The target is alpha-ribazole-5'-phosphate phosphatase from Acetobacteraceae: MTVSLTRPAPQQTNQGNFLDTPQLAPGITRFWLIRHALVEQNARLRLYGALDVPLCPDSLIAQRPMYEALAARLPREAHWLVSPLSRTRRTAEAIQEAGYGPVPMDVEPALIEQNLGEWHNMPHQELPQHLRLAPHPFWSISATECPPGGESMLDVCGRVGVTLDRLAEAYEGQDIVAVSHGGAIRAALAHALRIHPETALHFSIQNLSLTILERLNEGWRVVTVNELPGI

The starting design is a 77-residue minibinder: GITLSEIKEDIKEYVKENYGLDVKRMFKGNFDDVDFFTVYPDDDDDDDEDDFIMVFVLPEDDEDSYTLSGYDVSEFK

Predicted structure:
């Protein structure tokens, strides 16, 4: 159970204008999922998926106010997770440097992005020629399409879902900040809502956006999806 | 810089020139940080949402230019 009397500064503008704010049950584990910042332009020209590509330096500088907004928004007493890919650690570091302060981060392998297998480094415009299944209107690759040597989004939902359930047990009643990827966060939503991953590909998950999930007894509550910093 | 309105107008022109179709609506998708637009043509005989054109917006070295590359999903299969 979280002791609310020790929480910092509860004052928020327009707090009385939000009506869907149910009382939290004791022992609620809360996940604060952040999609990593924008990667360098050369990497964006090709399918990069699970490849370890770096952040865009200019975007990192230009988006300082967004990192400051995240630093102010995130809970002060949280366990921090990143994926194995450097872009998630660098994003987490930028948030901490922007006002949150240094906190140790653990690597959670299961929060890595969809493995695109043999399709890694393919120019985006060449992708449709390799698809076996009709493309998704918002994701390009249907949730059941499995790149050769890679994963489908159905596979991602399986590994992310198991991991979220495990982390909710391990960190019962605590806040978890996890910097992850667009596909993995959509998979987390699919798991939380018990919807097919194909449906979850309709969610927009922008770079630096915040998605909040709460573990309740054997279920989940989605608090926000794709919340942009500074709004 | 390039505005969303400018990109959308270029896409409408691209679709008209390459497919002979007018645009009913379009919206942005994103995969691996590359923007593409899902374009639904203005065709009274085709209300099926499975029939759309994917238009990739491919940045050039010049930050004020891009290449459009379309793929008509109806040609799939």
């Amino acid at each position: 159970m979280t002791v609310s009397l020790t929480r910092p500064a509860p004052q928020q503008t327009n707090q009385g204008n939000f009506l869907d704010t149910p009382q939290l049950a004791p022992g609620i584990t809360r996940f604060w999922l952040i999609r990593h910042a924008l990667v360098e332009q050369n990497a964006r020209l090709r399918l990069y998926g699970a490849l370890d590509v770096p952040l865009c330096p200019d975007s990192l500088i230009a988006q300082r106010p967004m990192y400051e907004a995240l630093a102010a928004r995130l809970p002060r007493e949280a366990h921090w997770l990143v994926s194995p890919l450097s872009r998630t650690r660098r994003t987490a570091e930028a948030i901490q440097e922007a006002g949150y302060g240094p906190v140790p981060m653990d690597v959670e392998p299961a929060l890595i992005e969809q493995n695109l297998g043999e399709w890694h480094n393919m120019p985006h415009q060449e992708l449709p020629q390799h698809l076996r299944l009709a493309p998704h209107p918002f994701w390009s690759i249907s949730a059941t399409e499995c790149p050769p040597g890679g994963e489908s989004m159905l596979d991602v939902c399986g590994r992310v879902g198991v991991t979220l359930d495990r982390l909710a047990e391990a960190y019962e009643g605590q806040d978890i900040v996890a910097v992850s990827h667009g596909g993995a966060i959509r998979a987390a939503l699919a798991h939380a809502l018990r919807i097919h991953p194909e449906t979850a590909l309709h969610f927009s998950i922008q770079n630096l956006s915040l998605t909040i999930l709460e573990r309740l007894n054997e279920g989940w509550r989605v608090v926000t999806v794709n919340e942009l910093p500074g709004i | 810089g390039i505005t969303l309105s400018e990109i959308k107008e270029d896409i409408k022109e691209y679709v008209k020139e390459n497919y002979g179709l007018d645009v009913k609506r379009m919206f942005k998708g994103n995969f691996d940080d590359v923007d593409f637009f899902t374009v639904y043509p203005d065709d009274d005989d085709d209300d099926d949402e499975d029939d759309f054109i994917m238009v990739f917006v491919l940045p050039e070295d010049d930050e004020d230019s891009y290449t459009l590359s379309g793929y008509d999903v109806s040609e799939f299969k």

All structures and effects on binding here are a computational model's informed guesses, not measurements.

Problem: Round 1 makes the binder mutations F36L, P59A, E60Q and F76I. F36 rests on target P137–W139, P59 on target Q41 and L45, and F76 on the target's L131–P135 loop, while E60's backbone hydrogen-bonds to Q41. Would these mutations compromise the binder's hold?

Solution: Yes, the predicted hold weakens, so the starting design remains the current lead. No reliable pose emerges. Lost aromatic packing may contribute, but no mutation is isolated.

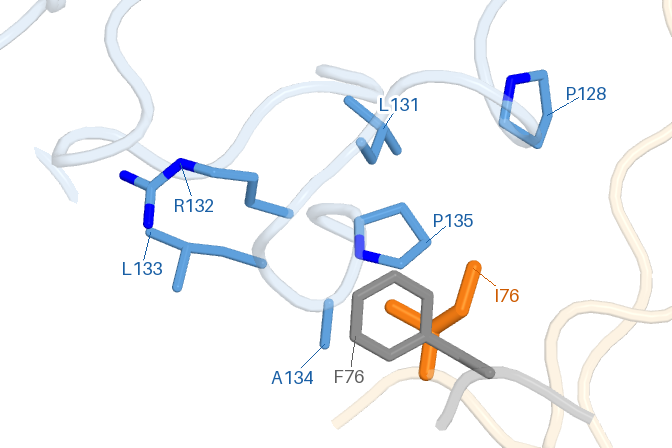
F76I is overlaid on the earlier pose, with the old side chain gray, the new one orange, and target P128 and L131–P135 blue. Each close-up shows one of several predicted models, with close polar atoms joined by dashes; the text follows the consensus of the predictions, so the two can differ.

Problem: Round 2 tries F27I and F56L. F27, on strand 1, touches target F138; F56, on strand 3, touches target H124, Q125 and P128. Does the variant bind less or more avidly?

Solution: About equally in the prediction, and the current lead stays. I27 still meets F138 and L56 loses only P128, suggesting neither ring is essential.

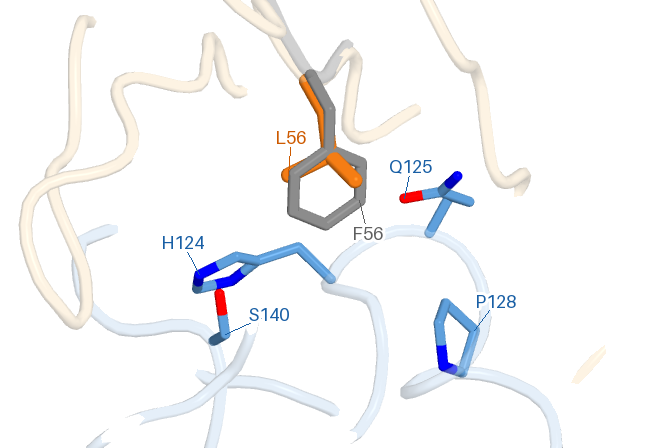
F56L is shown with target H124, Q125 and P128.

Problem: Round 3 makes N30D on strand 1, where the asparagine grazes target R35, F138 and W139. How is the favourability of binding affected?

Solution: It is predicted to rise, and N30D is kept. D30 forms a salt bridge with target R186 and a backbone hydrogen bond with F138. Pairing opposite charges probably outweighs some packing lost by binder F31 and F36.

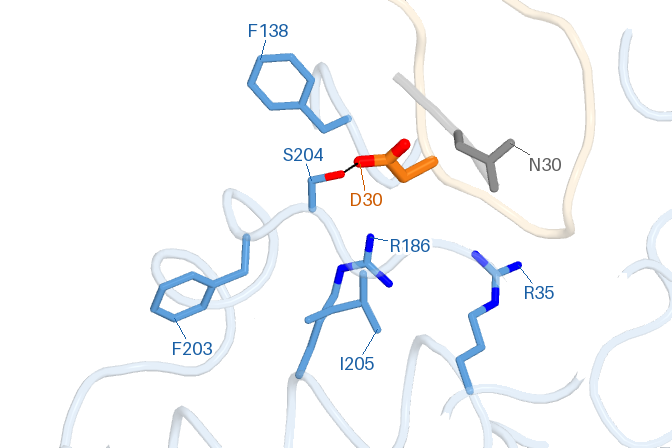
N30D is shown with target R35, F138 and R186.

Problem: Round 4 pairs F31Y with M54L. F31, on strand 1, nestles among target L47, L116, H124, W139 and I141; M54, on strand 3, touches target P135 and S140. Is this an upgrade or a downgrade?

Solution: A predicted downgrade, so both are dropped. Despite gains elsewhere, Y31 loses L116 and H124, and L54 loses S140. The largely nonpolar pocket may accommodate a hydroxyl poorly, though either mutation could be responsible.

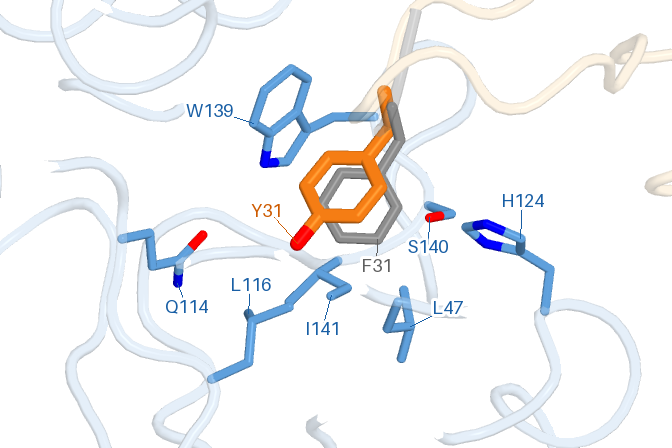
F31Y is shown with target L47, L116, W139 and I141.

Problem: Round 5 combines F27L, F31P, F36Q and M54A. Binder F27 and F36 touch target F138, F31 fills its pocket, and M54 meets target P135 and S140. Would the hold suffer?

Solution: Yes, severely in the model, and the current lead stands. The binder cannot be placed with confidence. Proline may disrupt strand 1 while the set strips away nonpolar surface.

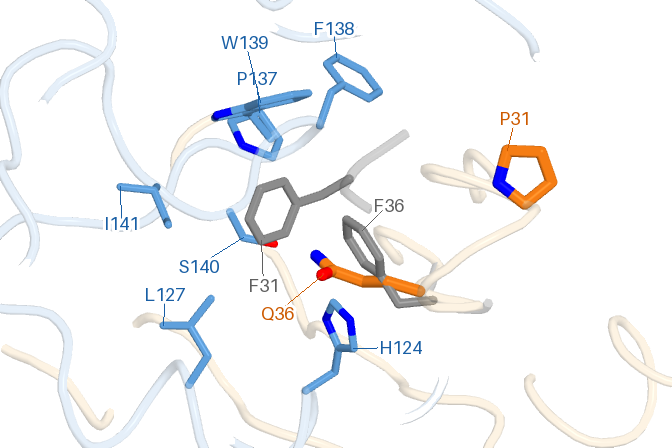
F31P and F36Q are overlaid on the earlier pose beside target P137–I141.

Problem: Round 6 tries D32R, F52Y, F56Y and Y71A. Loop residue D32 hydrogen-bonds to the backbone of target Y48 and G49. F52 touches target P135 and P137, while F56 and Y71 share target P128. Is binding less or more avid?

Solution: Far less avid, by prediction, and nothing is kept. The pose is uncertain. Arginine cannot accept hydrogen bonds as aspartate does, which is one possible cause among several.

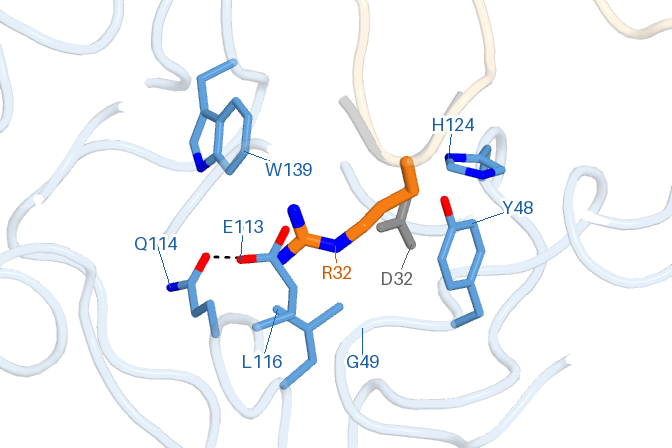
D32R is shown with target Y48, G49 and E113.

Problem: Round 7 makes D32V and D33F. Both aspartates hydrogen-bond to target Y48, and D33 forms a salt bridge with target R35. What happens to the favourability of binding?

Solution: Computed favourability falls sharply, and the pair is discarded. No dependable pose results, plausibly because nonpolar side chains cannot replace the loop's polar anchors.

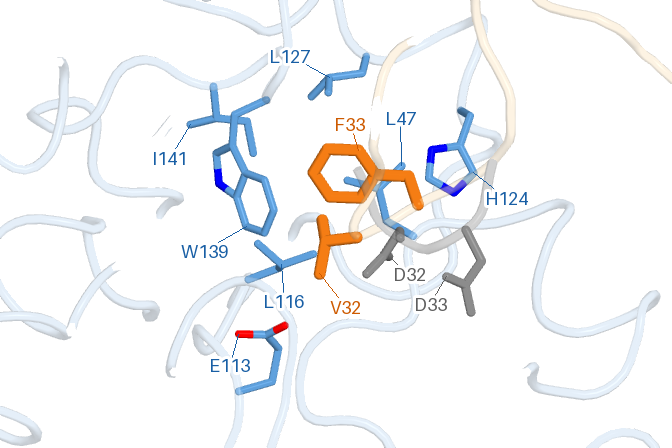
D32V and D33F are overlaid on the earlier pose near target L47, E113 and H124.

Problem: Round 8 combines F31Y, F36L, L58K and F76V. F31 occupies its pocket, F36 touches target F138, L58 meets target Q125, and F76 lies along target L131–P135. Upgrade or downgrade?

Solution: A large predicted downgrade, leaving the current lead unchanged. Without a trustworthy pose, disturbed packing at several sites is only a guess.

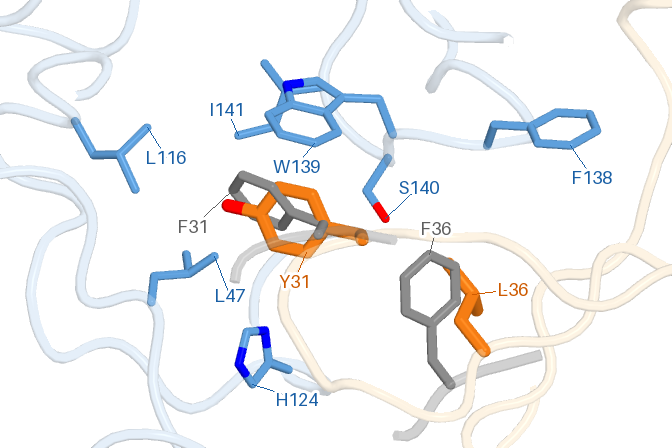
F31Y and F36L are shown with target L47, L116, F138 and W139.

Problem: Round 9 makes F27D and M54R. F27 leans on target F138, and M54 on target P135 and S140. Would these charges compromise the hold?

Solution: Unlikely; the modelled hold tightens, and both are carried forward. D27 still touches F138, and R54 hydrogen-bonds to the backbone of target H136 and P137, although binder D30 loses its backbone bond. Arginine's reach toward loop carbonyls may explain the gain, but it is not tested alone.

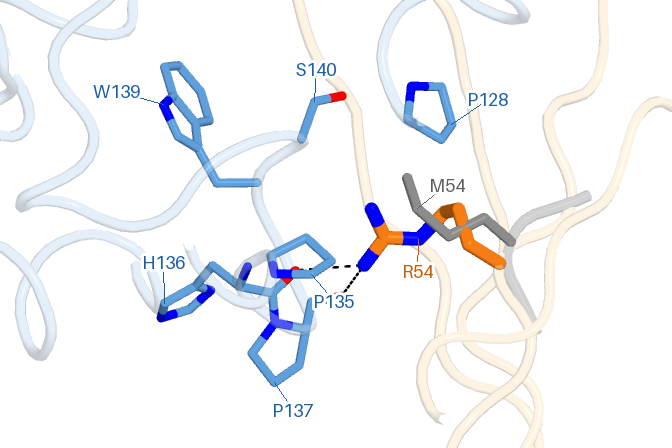
M54R is shown with target P135, H136, P137 and S140.

Problem: Round 10 tries D27E and E60G. D27 touches target F138, and loop residue E60 bonds through its backbone to target Q41. Does the variant bind less or more avidly?

Solution: Predicted binding is about equal, and neither is adopted. Both contacts persist, presumably because neither needs that exact side chain.

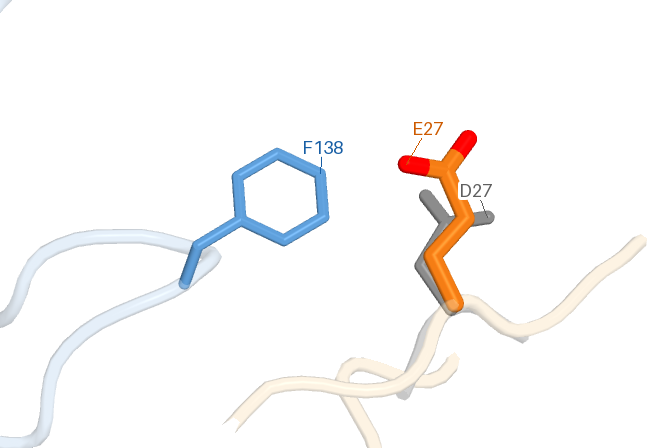
D27E is shown with target F138.

Problem: Round 11 makes V34L and E75R. V34, on strand 2, touches target R44 and H124; loop residue E75 has no lasting target contact. How does the favourability of binding respond?

Solution: It rises in the model, giving a new current lead. L34 keeps only H124, and R75 just brushes target P128. These contacts do not explain the gain.

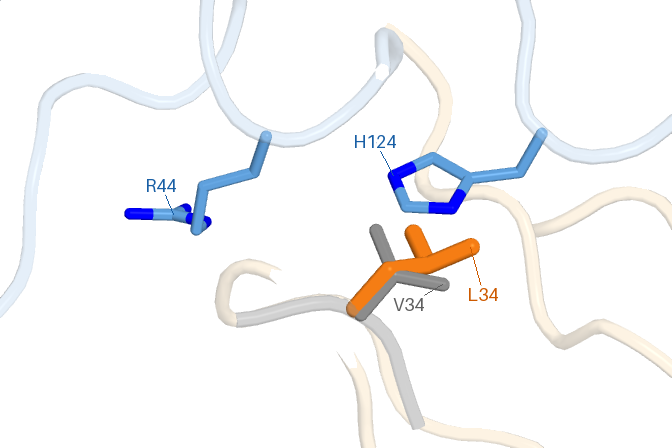
V34L is shown with target R44 and H124.

Problem: Round 12 pairs I2V with F56Y. I2 makes no regular target contact, while F56 lies against target H124, Q125 and P128. Upgrade or downgrade?

Solution: A predicted sideways move, so the current lead stays. V2 remains unengaged. Y56 keeps H124 and trades the other packing for a hydrogen bond to target S140, perhaps an even exchange.

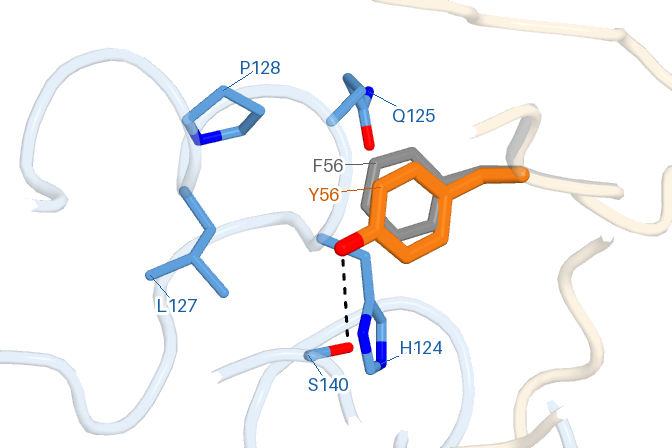
F56Y is shown with target H124, Q125, P128 and S140.

Problem: Round 13 makes D42E, at a loop position with no consistent target contact. Would it loosen the hold?

Solution: Unlikely; the predicted hold stays about the same, and D42E is not kept. E42 retains the charge and likewise finds no partner.

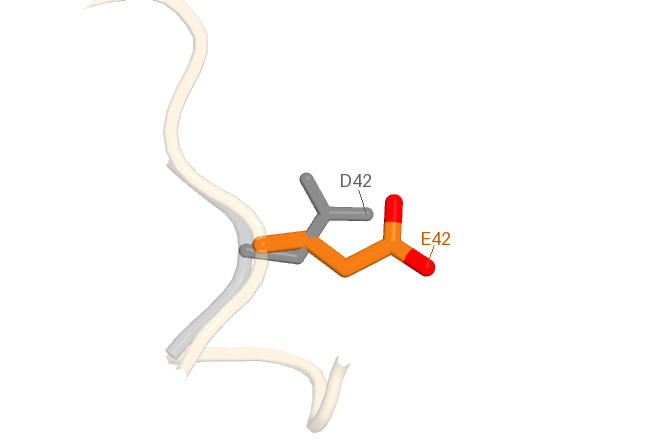
D42E is shown with no target residue near enough to draw.

Problem: Round 14 combines L34Q, F56Y, E63P and V73T. L34 and F56 share target H124, V73 touches target P135, and loop residue E63 has no stable target partner. Is binding less or more avid?

Solution: More avid, by prediction, and all four join the current lead. Q34 and T73 preserve their contacts, P63 stays unengaged, Y56 bonds to target S140, and binder F31 regains target I141. Since F56Y appears neutral in round 12, the gain probably involves the other mutations.

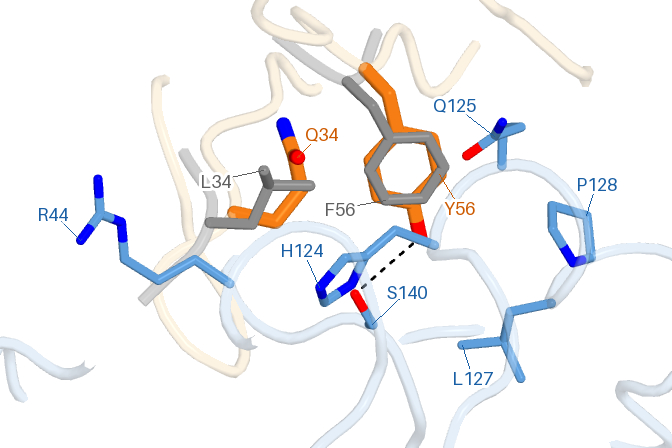
F56Y and L34Q are shown with target R44, H124 and S140.

Problem: Round 15 tries D32E and F76D. D32 bonds to target Y48 and G49 but sits near the like-charged target E113; F76 covers target L131–P135. How is the favourability of binding affected?

Solution: It is predicted to drop, and both are set aside. E32 keeps the backbone bonds and avoids E113, whereas D76 loses hold of the target loop. That lost packing seems the likelier cause.

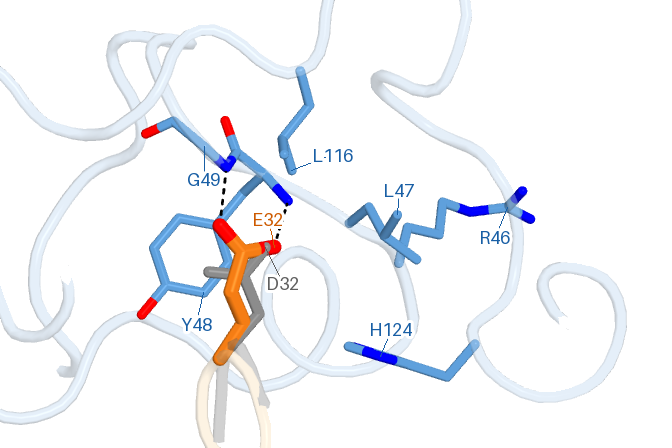
D32E is shown with target L47, Y48 and G49.

Problem: Round 16 makes Q34Y, R54V, Y56V and F76I. Q34 and Y56 touch target H124, Y56 bonds to target S140, R54 bonds to the backbone of target H136, P137 and W139, and F76 covers target L131–P135. Upgrade or downgrade?

Solution: A steep predicted downgrade, and none is retained. The model settles on no clear pose. Valine side chains cannot supply those hydrogen bonds, which may be part of the reason.

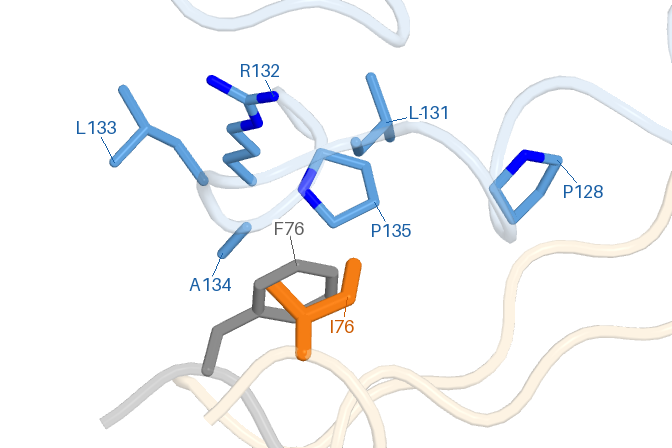
F76I is shown with target P128 and L131–P135.

Problem: Round 17 pairs F31R with Y40F. F31 sits among target L47, L116 and W139–I141; Y40, on strand 2, skims target P137. Would the hold be compromised?

Solution: Yes, greatly in the prediction, so the current lead stands. R31 hydrogen-bonds to target S140 but loses L116 and I141, binder Y56 loses its S140 bond, and F40 makes no lasting contact. Placing a charge in a greasy pocket is probably the main cost.

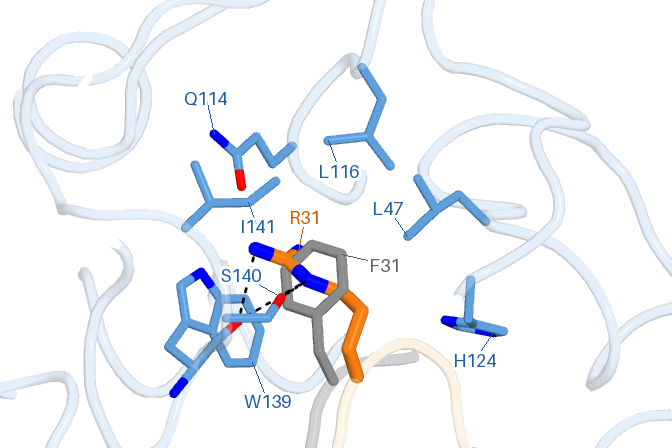
F31R is shown with target L47, L116, W139 and S140.

The best design comes from round 14 and is predicted to bind far better than the start. It carries F27D, N30D, V34Q, M54R, F56Y, E63P, V73T and E75R: GITLSEIKEDIKEYVKENYGLDVKRMDKGDFDDQDFFTVYPDDDDDDDEDDFIRVYVLPEDDPDSYTLSGYDTSRFK

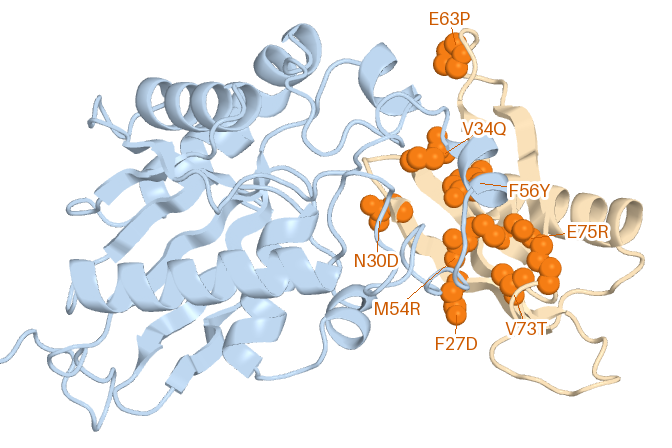
The final complex shows the target in pale blue and the binder in pale orange, with side chains that differ from the start as orange spheres.

The predictions favor phenylalanine at binder position 31, in the pocket of target L47, L116, W139 and I141, and at 76, along target L131–P135, with binder F36 against target F138. They favor aspartates at 32 and 33, facing target Y48, G49 and R35. Aspartate at 30 is the only gain traced to a single mutation, although it is not among the final design's main contacts. Arginine at 54 appears to suit the target backbone around H136–W139, while binder positions 27, 34 and 56 tolerate some variety.

The predictions disfavor charge, proline or a hydroxyl at 31, nonpolar or positive replacements in the 32–33 loop, shorter nonpolar side chains at 54, and removing the rings at 36 or 76. Each of these warnings rests on mutations made in combination.